The target is a DUF4274 domain-containing protein from Sphingomonas.

Target sequence: MLDGEIDIADAADVAGVKSCGDPALWHEAAMAALAYRGDPHDFLPWVLQQPETDRATAGWIFLWAEGSLYLRGETDFPLDHVAGAKMLELFGAVCARSQGIGFVNDALGLDRDFDGERRKCLAIIQNGEVAPGIVAPAALLARPFGPPRTDGRFTLDDGIIVCEGLA

Starting minibinder sequence: GESFEEIQEKQMKRLKKDMEEILKEVEEKGKTSKEDVAEIIAERFKDQSASFIYIVFKFFLYFLKENGLDNEEFFKN

Predicted starting complex, target first:
């Protein structure tokens, strides 16, 4: 049982997040990892492999990291650096998931302003502009994500997940 | 759910001092290639994941634009 504060930089906290099995918590953990705290315990690749991971979580990873640049082969980061290679692996995992097992859960949504990047990515796909060798995540991006669905259980405070009464 | 813009604003505020110091180090060392900047960022955030270092690099590019520094001109070796 998780309560209080969760720091995905803490190995025990990550283990608890994984074992909790709550896709809404996984969504918050993915945001904390990629946007705030870093991912020293590799939560991001793990979450992309879980059958129950919400479509919005994969969408968040792809769109926040500006997947349109990936699709065009135009990421500005030096690709021979380990950080570039690792991010390419995350983009690839999202795309493989979209082409493979897909998403049984599509309940969490994303803020409307992620829709701009979604539409940009779709236009790249529809116009045949995807760089050679990249498998486009068409199914992931085919429709809007809907508004974010919060039940008030989690708040991010500078990347720390504050739990408000996990059931 | 925070919006894209809300997260970007929070991270730019949180990372502002880091961006300023990275820019200062880049300029003091004359190391303006993307490879050099990536190494400086990686060293500064060496306890962070590779994916986070990638994101910080993107924020550095945004930081340059907000400060009137053209990315193409800045990285022209």
């Amino acid at each position: 049982m998780l309560d209080g504060e969760i720091d995905i930089a803490d190995a025990a906290d990550v283990a608890g997040v994984k074992s909790c099995g709550d896709p809404a918590l996984w969504h918050e953990a993915a945001m904390a990892a990629l946007a705030y705290r870093g991912d020293p315990h590799d939560f991001l690749p793990w979450v992309l492999q879980q059958p129950e991971t919400d479509r919005a979580t994969a969408g968040w990873i792809f769109l926040w990291a500006e997947g349109s640049l990936y699709l065009r082969g135009e990421t500005d980061f030096p690709l021979d650096h380990v950080a570039g290679a690792k991010m390419l692996e995350l983009f690839g995992a999202v795309c493989a998931r979209s082409q493979g097992i897909g998403f049984v859960n599509d309940a969490l949504g994303l803020d409307r302003d992620f829709d701009g990047e979604r539409r940009k990515c779709l236009a790249i796909i529809q116009n045949g502009e995807v760089a050679p060798g990249i498998v486009a995540p068409a199914a992931l991006l085919a429709r809007p994500f809907g508004p974010p669905r919060t039940d008030g259980r989690f708040t991010l405070d500078d990347g720390i997940i504050v739990c408000e009464g996990l059931a | 759910g925070e919006s894209f813009e809300e997260i970007q604003e929070k991270q730019m505020k949180r990372l502002k001092k880091d961006m300023e110091e990275i820019l200062k180090e880049v300029e003091e060392k004359g190391k303006t290639s993307k490879e050099d900047v990536a190494e400086i960022i990686a060293e500064r955030f060496k306890d962070q994941s590779a994916s986070f270092i990638y994101i910080v690099f993107k924020f550095f590019l945004y930081f340059l634009k907000e400060n009137g520094l053209d990315n193409e001109e800045f990285f022209k070796n």

All structures and outcomes here were computed rather than measured, so real binding may differ.

## Step 1: E35K

With E35K, predicted affinity rose sharply. Glu35, in the binder's second helix, had rested against the target's Pro78, close to the negative charge of Asp80. Lysine formed a salt bridge with that aspartate, and turning repulsion into attraction probably explains the gain. This design became the current lead.

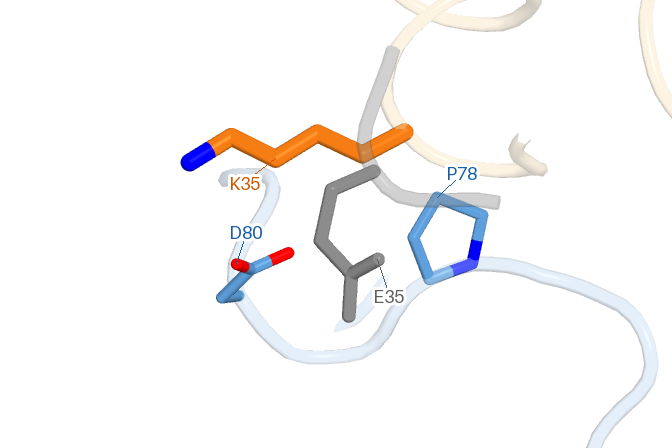
E35K beside the target's Pro78 and Asp80, with the old side chain in gray, the new one in orange and target residues in blue. The close-ups each come from a single predicted structure, whose polar contacts are dashed; the text goes by what most predictions agree on, which may be fewer bonds.

## Step 2: I53V

I53V lowered predicted affinity. In the binder's third helix, Ile53 had only grazed the target's Phe77 and His81, whereas valine settled against Phe77 and Ala83. These contacts do not explain the decline, although the binder's Lys34 also lost touch with the target's Asp76. Isoleucine stayed.

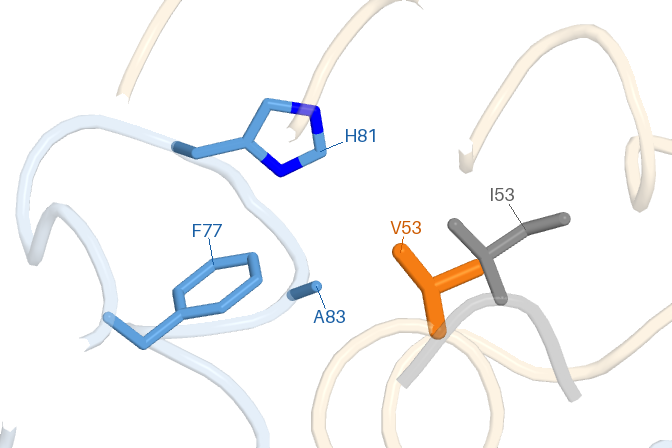
I53V with the target's Phe77, His81 and Ala83.

## Step 3: F4N

F4N was expected to hurt badly. Phe4, at the start of the binder's first helix, had lain against the target's Trp64, Asp113 and Phe114, with a backbone hydrogen bond to Asp113. Asparagine still touched both aromatic residues but lost the contact and the bond with Asp113. Its short polar side chain may have been too small to seat this end of the helix, and it was discarded.

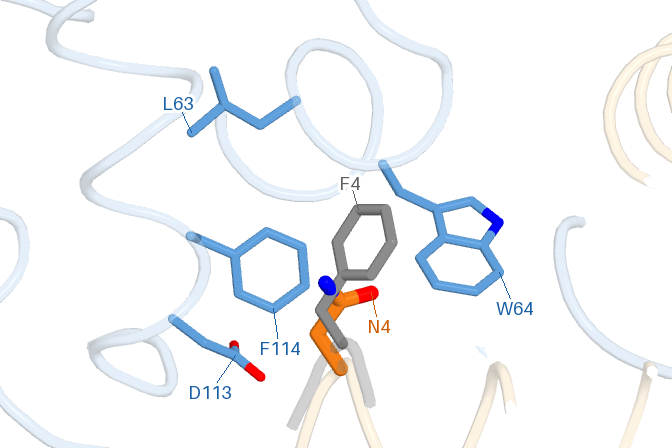
F4N among the target's Leu63, Trp64, Asp113 and Phe114.

## Step 4: I7L+A50I+K58I

Predicted affinity fell steeply with I7L+A50I+K58I. In the current lead, the binder's Ile7 nestled against the target's Tyr36, Trp60 and Trp64, Ala50 touched the target's Ala83, and Lys58 formed a salt bridge with the target's Glu66. The variant could not be placed reliably on the target, so its contacts are unknown. Isoleucine cannot make that salt bridge, but the loss could not be assigned to any one mutation, and none was kept.

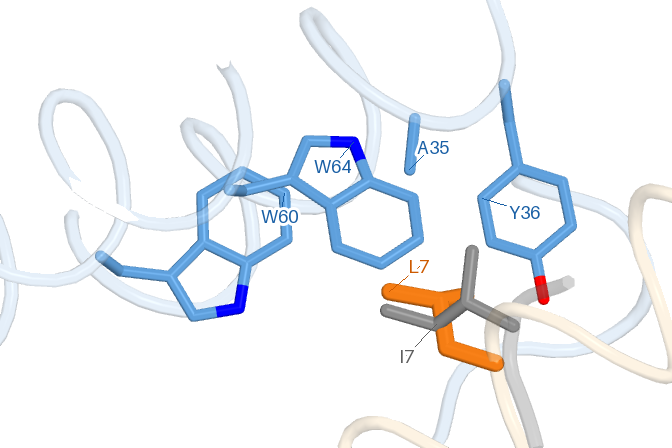
I7L near the target's Ala35, Tyr36, Trp60 and Trp64.

## Step 5: E5P

E5P brought a large drop in predicted affinity. Glu5, in the binder's first helix, had placed its negative charge near the target's Asp113, but its backbone also made a hydrogen bond to that residue. Proline, which has no backbone NH to donate, merely touched Asp113. The lost bond probably outweighed any relief from repulsion, and glutamate remained.

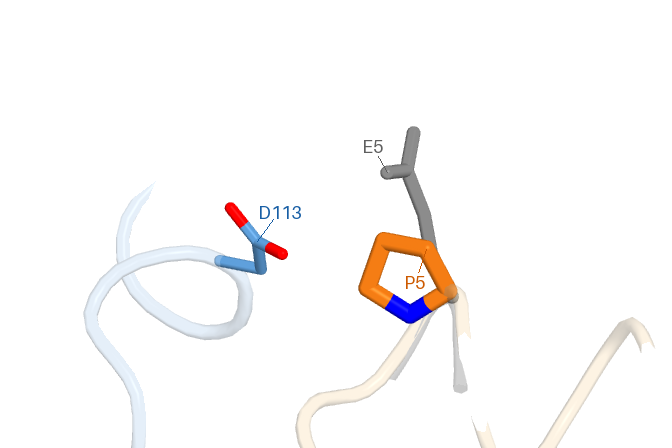
E5P next to the target's Asp113.

## Step 6: S3K

S3K was expected to hurt. Ser3, just ahead of the binder's first helix, had touched the target's Asp111. Lysine reached both Asp111 and Asp113 but formed no salt bridge, while the binder's Gln8 lost contact with the target's Trp64. Serine often caps the start of a helix, so replacing it may have unsettled this segment. The mutation was set aside.

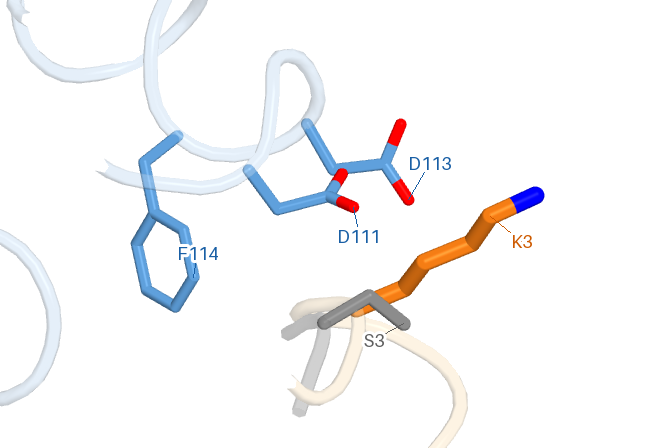
S3K alongside the target's Asp111, Asp113 and Phe114.

## Step 7: K34R

Predicted affinity rose with K34R. Lys34, in the binder's second helix, had leaned on the target's Asp76 and Pro78. Arginine kept those contacts and added a hydrogen bond to the backbone of Asp76, while the binder's Lys58 also came to rest against that aspartate. With the charge unchanged, arginine's reach and extra hydrogen-bond donors were the likely advantage. K34R joined E35K in the current lead.

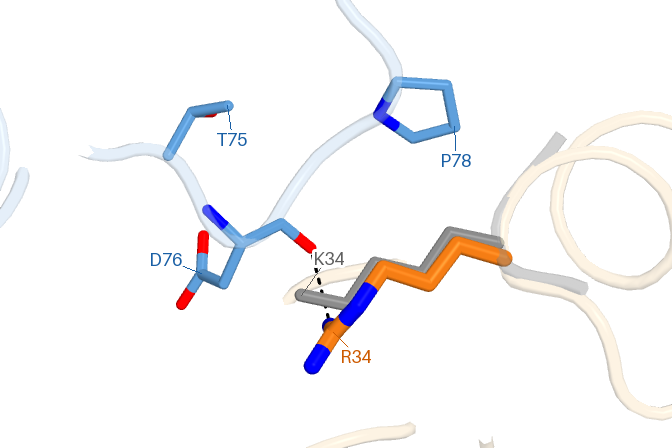
K34R by the target's Thr75, Asp76 and Pro78.

## Step 8: I7G

I7G sent predicted affinity far down. The binder's Ile7 had fitted against an aromatic patch formed by the target's Tyr36, Trp60 and Trp64. Glycine made no lasting contact, and the hydrogen bond from the binder's Glu2 to Tyr36 vanished too. Removing the side chain probably left a hydrophobic surface uncovered, and glycine may also have loosened the helix. Ile7 was retained.

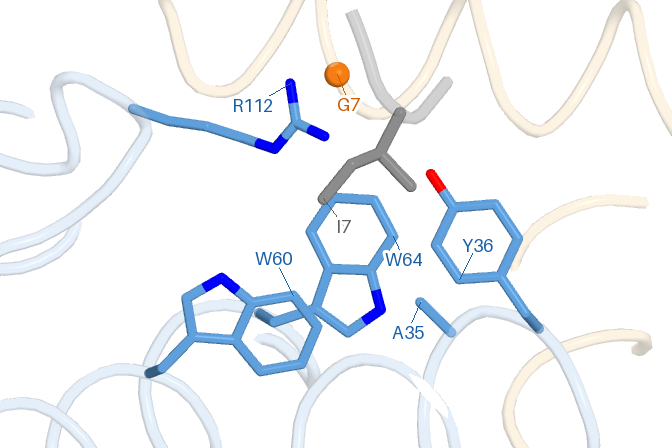
I7G with the target's Ala35, Tyr36, Trp60, Trp64 and Arg112.

## Step 9: K58Q

K58Q was expected to hurt substantially. From the binder's third helix, Lys58 had formed salt bridges with the target's Glu66 and Asp76. Neutral glutamine offered only a hydrogen bond to Glu66. The binder's Arg34 picked up a salt bridge with Asp76, but this apparently could not replace a positive charge lying between the two acids. Lysine stayed.

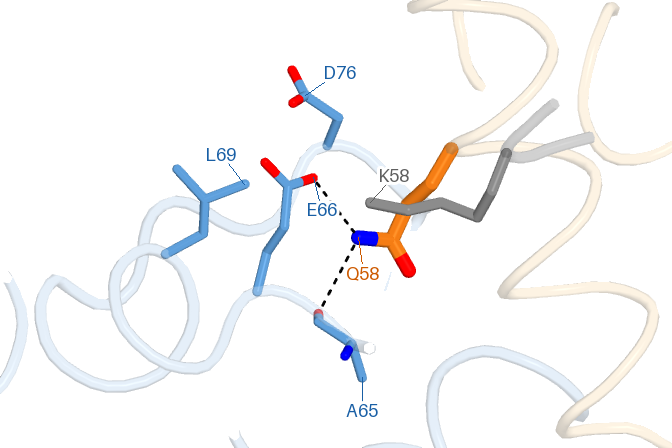
K58Q amid the target's Ala65, Glu66, Leu69 and Asp76.

## Step 10: F4K

F4K raised predicted affinity. Like the phenylalanine before it, the binder's Lys4 lay against the target's Trp64 and Phe114 and kept the backbone hydrogen bond to Asp113. The binder's Gln11 shifted from the target's Tyr36 to Trp64.

Such similar contacts do not fully explain the gain. Lysine's long carbon chain may cover the aromatic surface better than asparagine did, while its charge may suit the acidic surroundings. F4K was carried forward.

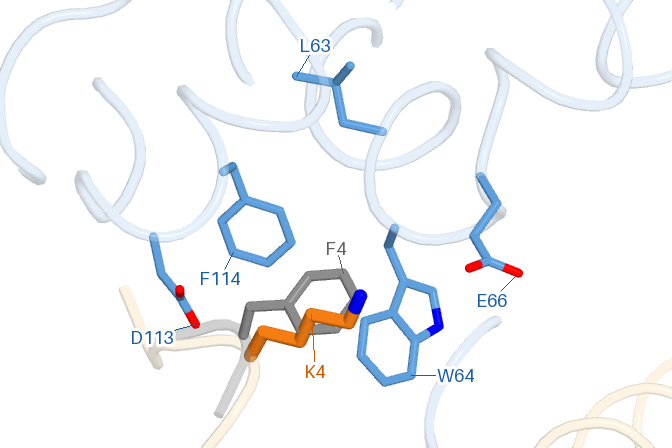
F4K among the target's Leu63, Trp64, Glu66, Asp113 and Phe114.

## Step 11: A50P

A50P left predicted affinity essentially unchanged. Ala50, which opened the binder's third helix, had touched the target's Ala83, and proline reached Val82 as well. Proline is often tolerated at the start of a helix, and unlike at position 5, no backbone bond to the target was at stake. The added contact brought no clear benefit, so the current lead stood.

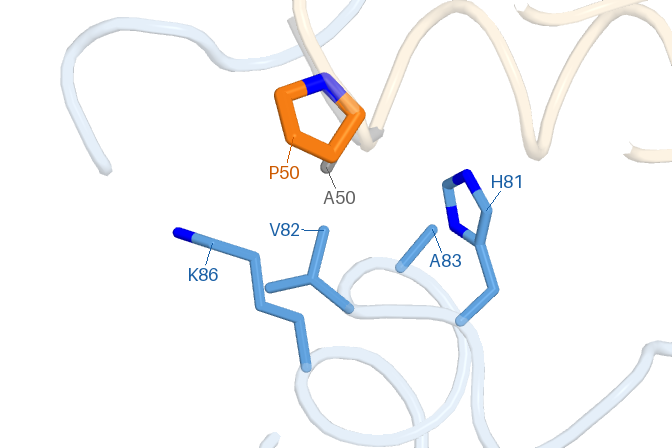
A50P facing the target's His81, Val82, Ala83 and Lys86.

## Step 12: E2L+A50P+N71R

With E2L+A50P+N71R, predicted affinity fell. Near the binder's N-terminus, leucine gave up Glu2's hydrogen bond to the target's Tyr36 and only brushed Tyr36, Asp111 and Phe114. Pro50 again met the target's Val82 and Ala83. In the binder's fourth helix, Asn71 had made no regular contact, while arginine formed a salt bridge with the target's Asp76.

Since A50P alone had been neutral, the lost hydrogen bond was a plausible cause, though E2L and N71R were never separated. The combination was dropped.

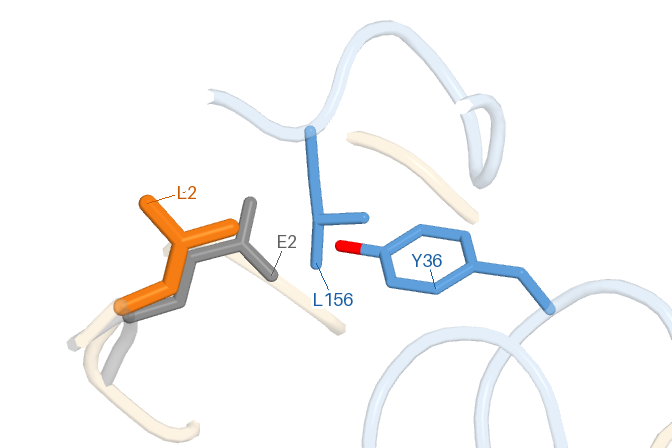
E2L near the target's Tyr36 and Leu156.

## Step 13: K10E+R14A+I53R

K10E+R14A+I53R was expected to hurt severely. In the current lead, the binder's Lys10 touched the target's Tyr36, Arg14 sat near the similarly charged Arg37 of the target, and Ile53 rested on the target's His81. No trustworthy binding arrangement emerged for the variant. Reversing a charge, trimming a long side chain and putting a charge at a hydrophobic position could each have contributed. None of the mutations was adopted.

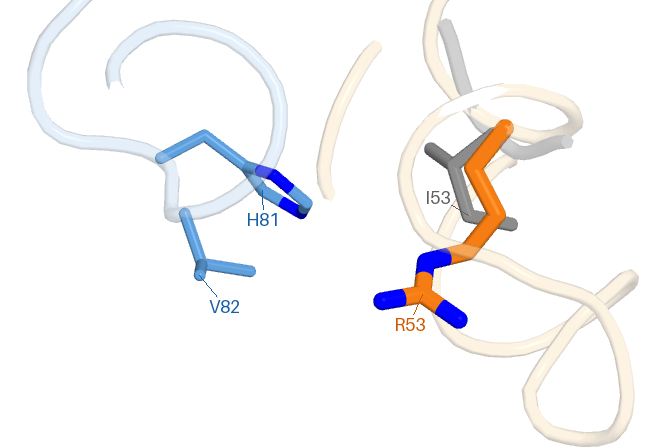
I53R with the target's His81 and Val82, shown with the variant laid onto the earlier design's pose.

## Step 14: R14H+A50P+S51T

R14H+A50P+S51T was expected to help. In the binder's first helix, histidine replaced an arginine that had sat near the target's positive Arg37, and it touched and hydrogen-bonded to the target's Asp158. Pro50 extended alanine's contact with the target's Ala83 to Val82 and Lys86. Thr51 stayed against the target's Gly38 and Asp39 but lost serine's hydrogen bond to the Asp39 backbone, which the binder's Ser49 now bonded to instead.

Less repulsion and a new bond at position 14 offered a plausible explanation, but neither R14H nor S51T was tried alone. All three mutations entered the current lead.

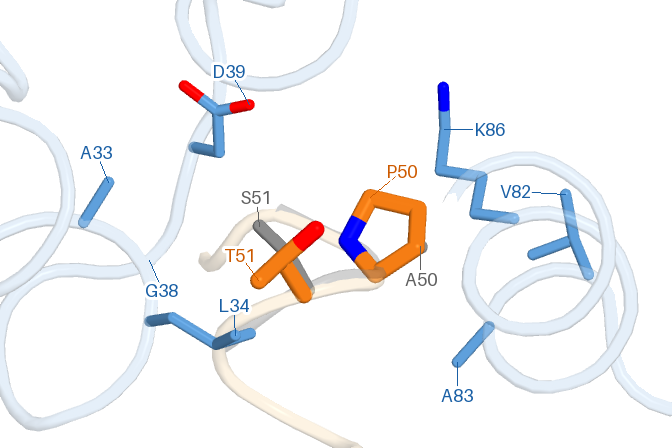
S51T and A50P with the target's Ala33, Leu34, Gly38, Asp39, Val82, Ala83 and Lys86.

## Step 15: F57W

Predicted affinity held about level with F57W. Phe57, in the binder's third helix, had lain along the target's Asp76, Phe77 and Pro78. Tryptophan kept the latter two contacts and hydrogen-bonded to the Asp76 backbone. However, the binder's Arg34 lost its own bond to that backbone, and Lys35 lost its salt bridge with the target's Asp80. The larger ring seemed to trade old interactions for new ones, and phenylalanine remained.

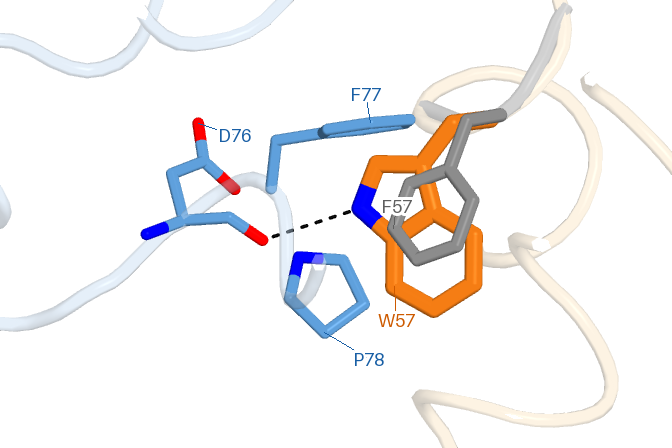
F57W against the target's Asp76, Phe77 and Pro78.

## Step 16: E2D+K35R+A42S

E2D+K35R+A42S made no appreciable difference to predicted affinity. The binder's Asp2 preserved the hydrogen bond to the target's Tyr36 and also touched Leu156. Arg35 kept the salt bridge with the target's Asp80, bonded to its backbone and reached Pro78 and His81. In the same binder helix, Ser42 hydrogen-bonded to His81, which alanine had only skimmed.

Losses elsewhere may have offset these additions, as the binder's Gln11, Arg34 and Phe57 parted from the target's Trp64, Pro78 and Asp76, respectively. The mutations were not kept.

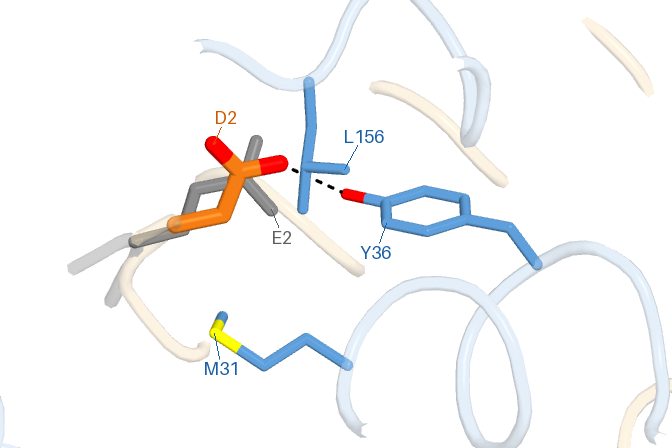
E2D beside the target's Met31, Tyr36 and Leu156.

## The final design

The best design came from step 14 and carried F4K+R14H+K34R+E35K+A50P+S51T. Its predicted affinity was far above that of the starting design, and its interface was modelled with confidence.

Final sequence: GESKEEIQEKQMKHLKKDMEEILKEVEEKGKTSRKDVAEIIAERFKDQSPTFIYIVFKFFLYFLKENGLDNEEFFKN

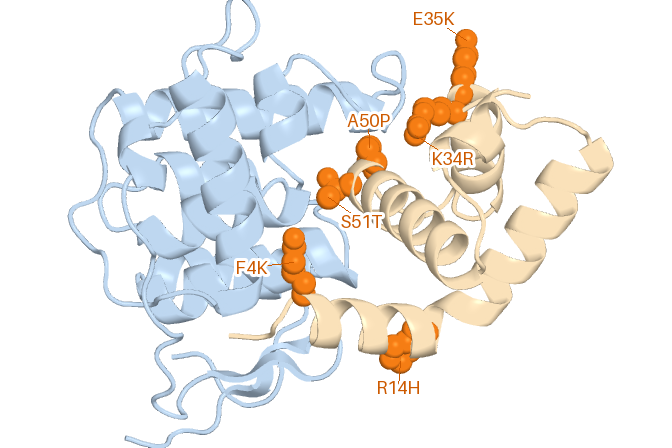
The whole final complex, with the target in pale blue, the binder in pale orange and side chains that differ from the start as orange spheres.

## What this target wants from a binder

The predictions favored positive charges aimed at the target's acidic loops: binder Lys35 at Asp80, Lys58 between Glu66 and Asp76, and Arg34 bonding to the Asp76 backbone. Glutamate at position 35 and glutamine at 58 fared much worse, yet adding positive charge at position 3 was also expected to hurt.

At the target's aromatic patch, they favored the hydrophobic Ile7 against Tyr36 and Trp64, and a long side chain at position 4 against Trp64 and Phe114, preferably lysine. Glycine at 7, asparagine at 4 and proline at 5 were strongly disfavored, and backbone bonds to the target's Asp113 appeared worth protecting. Serine was preferred at position 3, as was, less certainly, an acid at 2 that could bond to Tyr36.

In the binder's third helix, the predictions favored isoleucine over valine at position 53 and accepted phenylalanine or tryptophan at 57, against the target's Phe77 and Pro78. His14, Pro50 and Thr51 were supported only as a group. Extra contacts alone did not reliably raise predicted affinity, particularly when established ones were lost in exchange.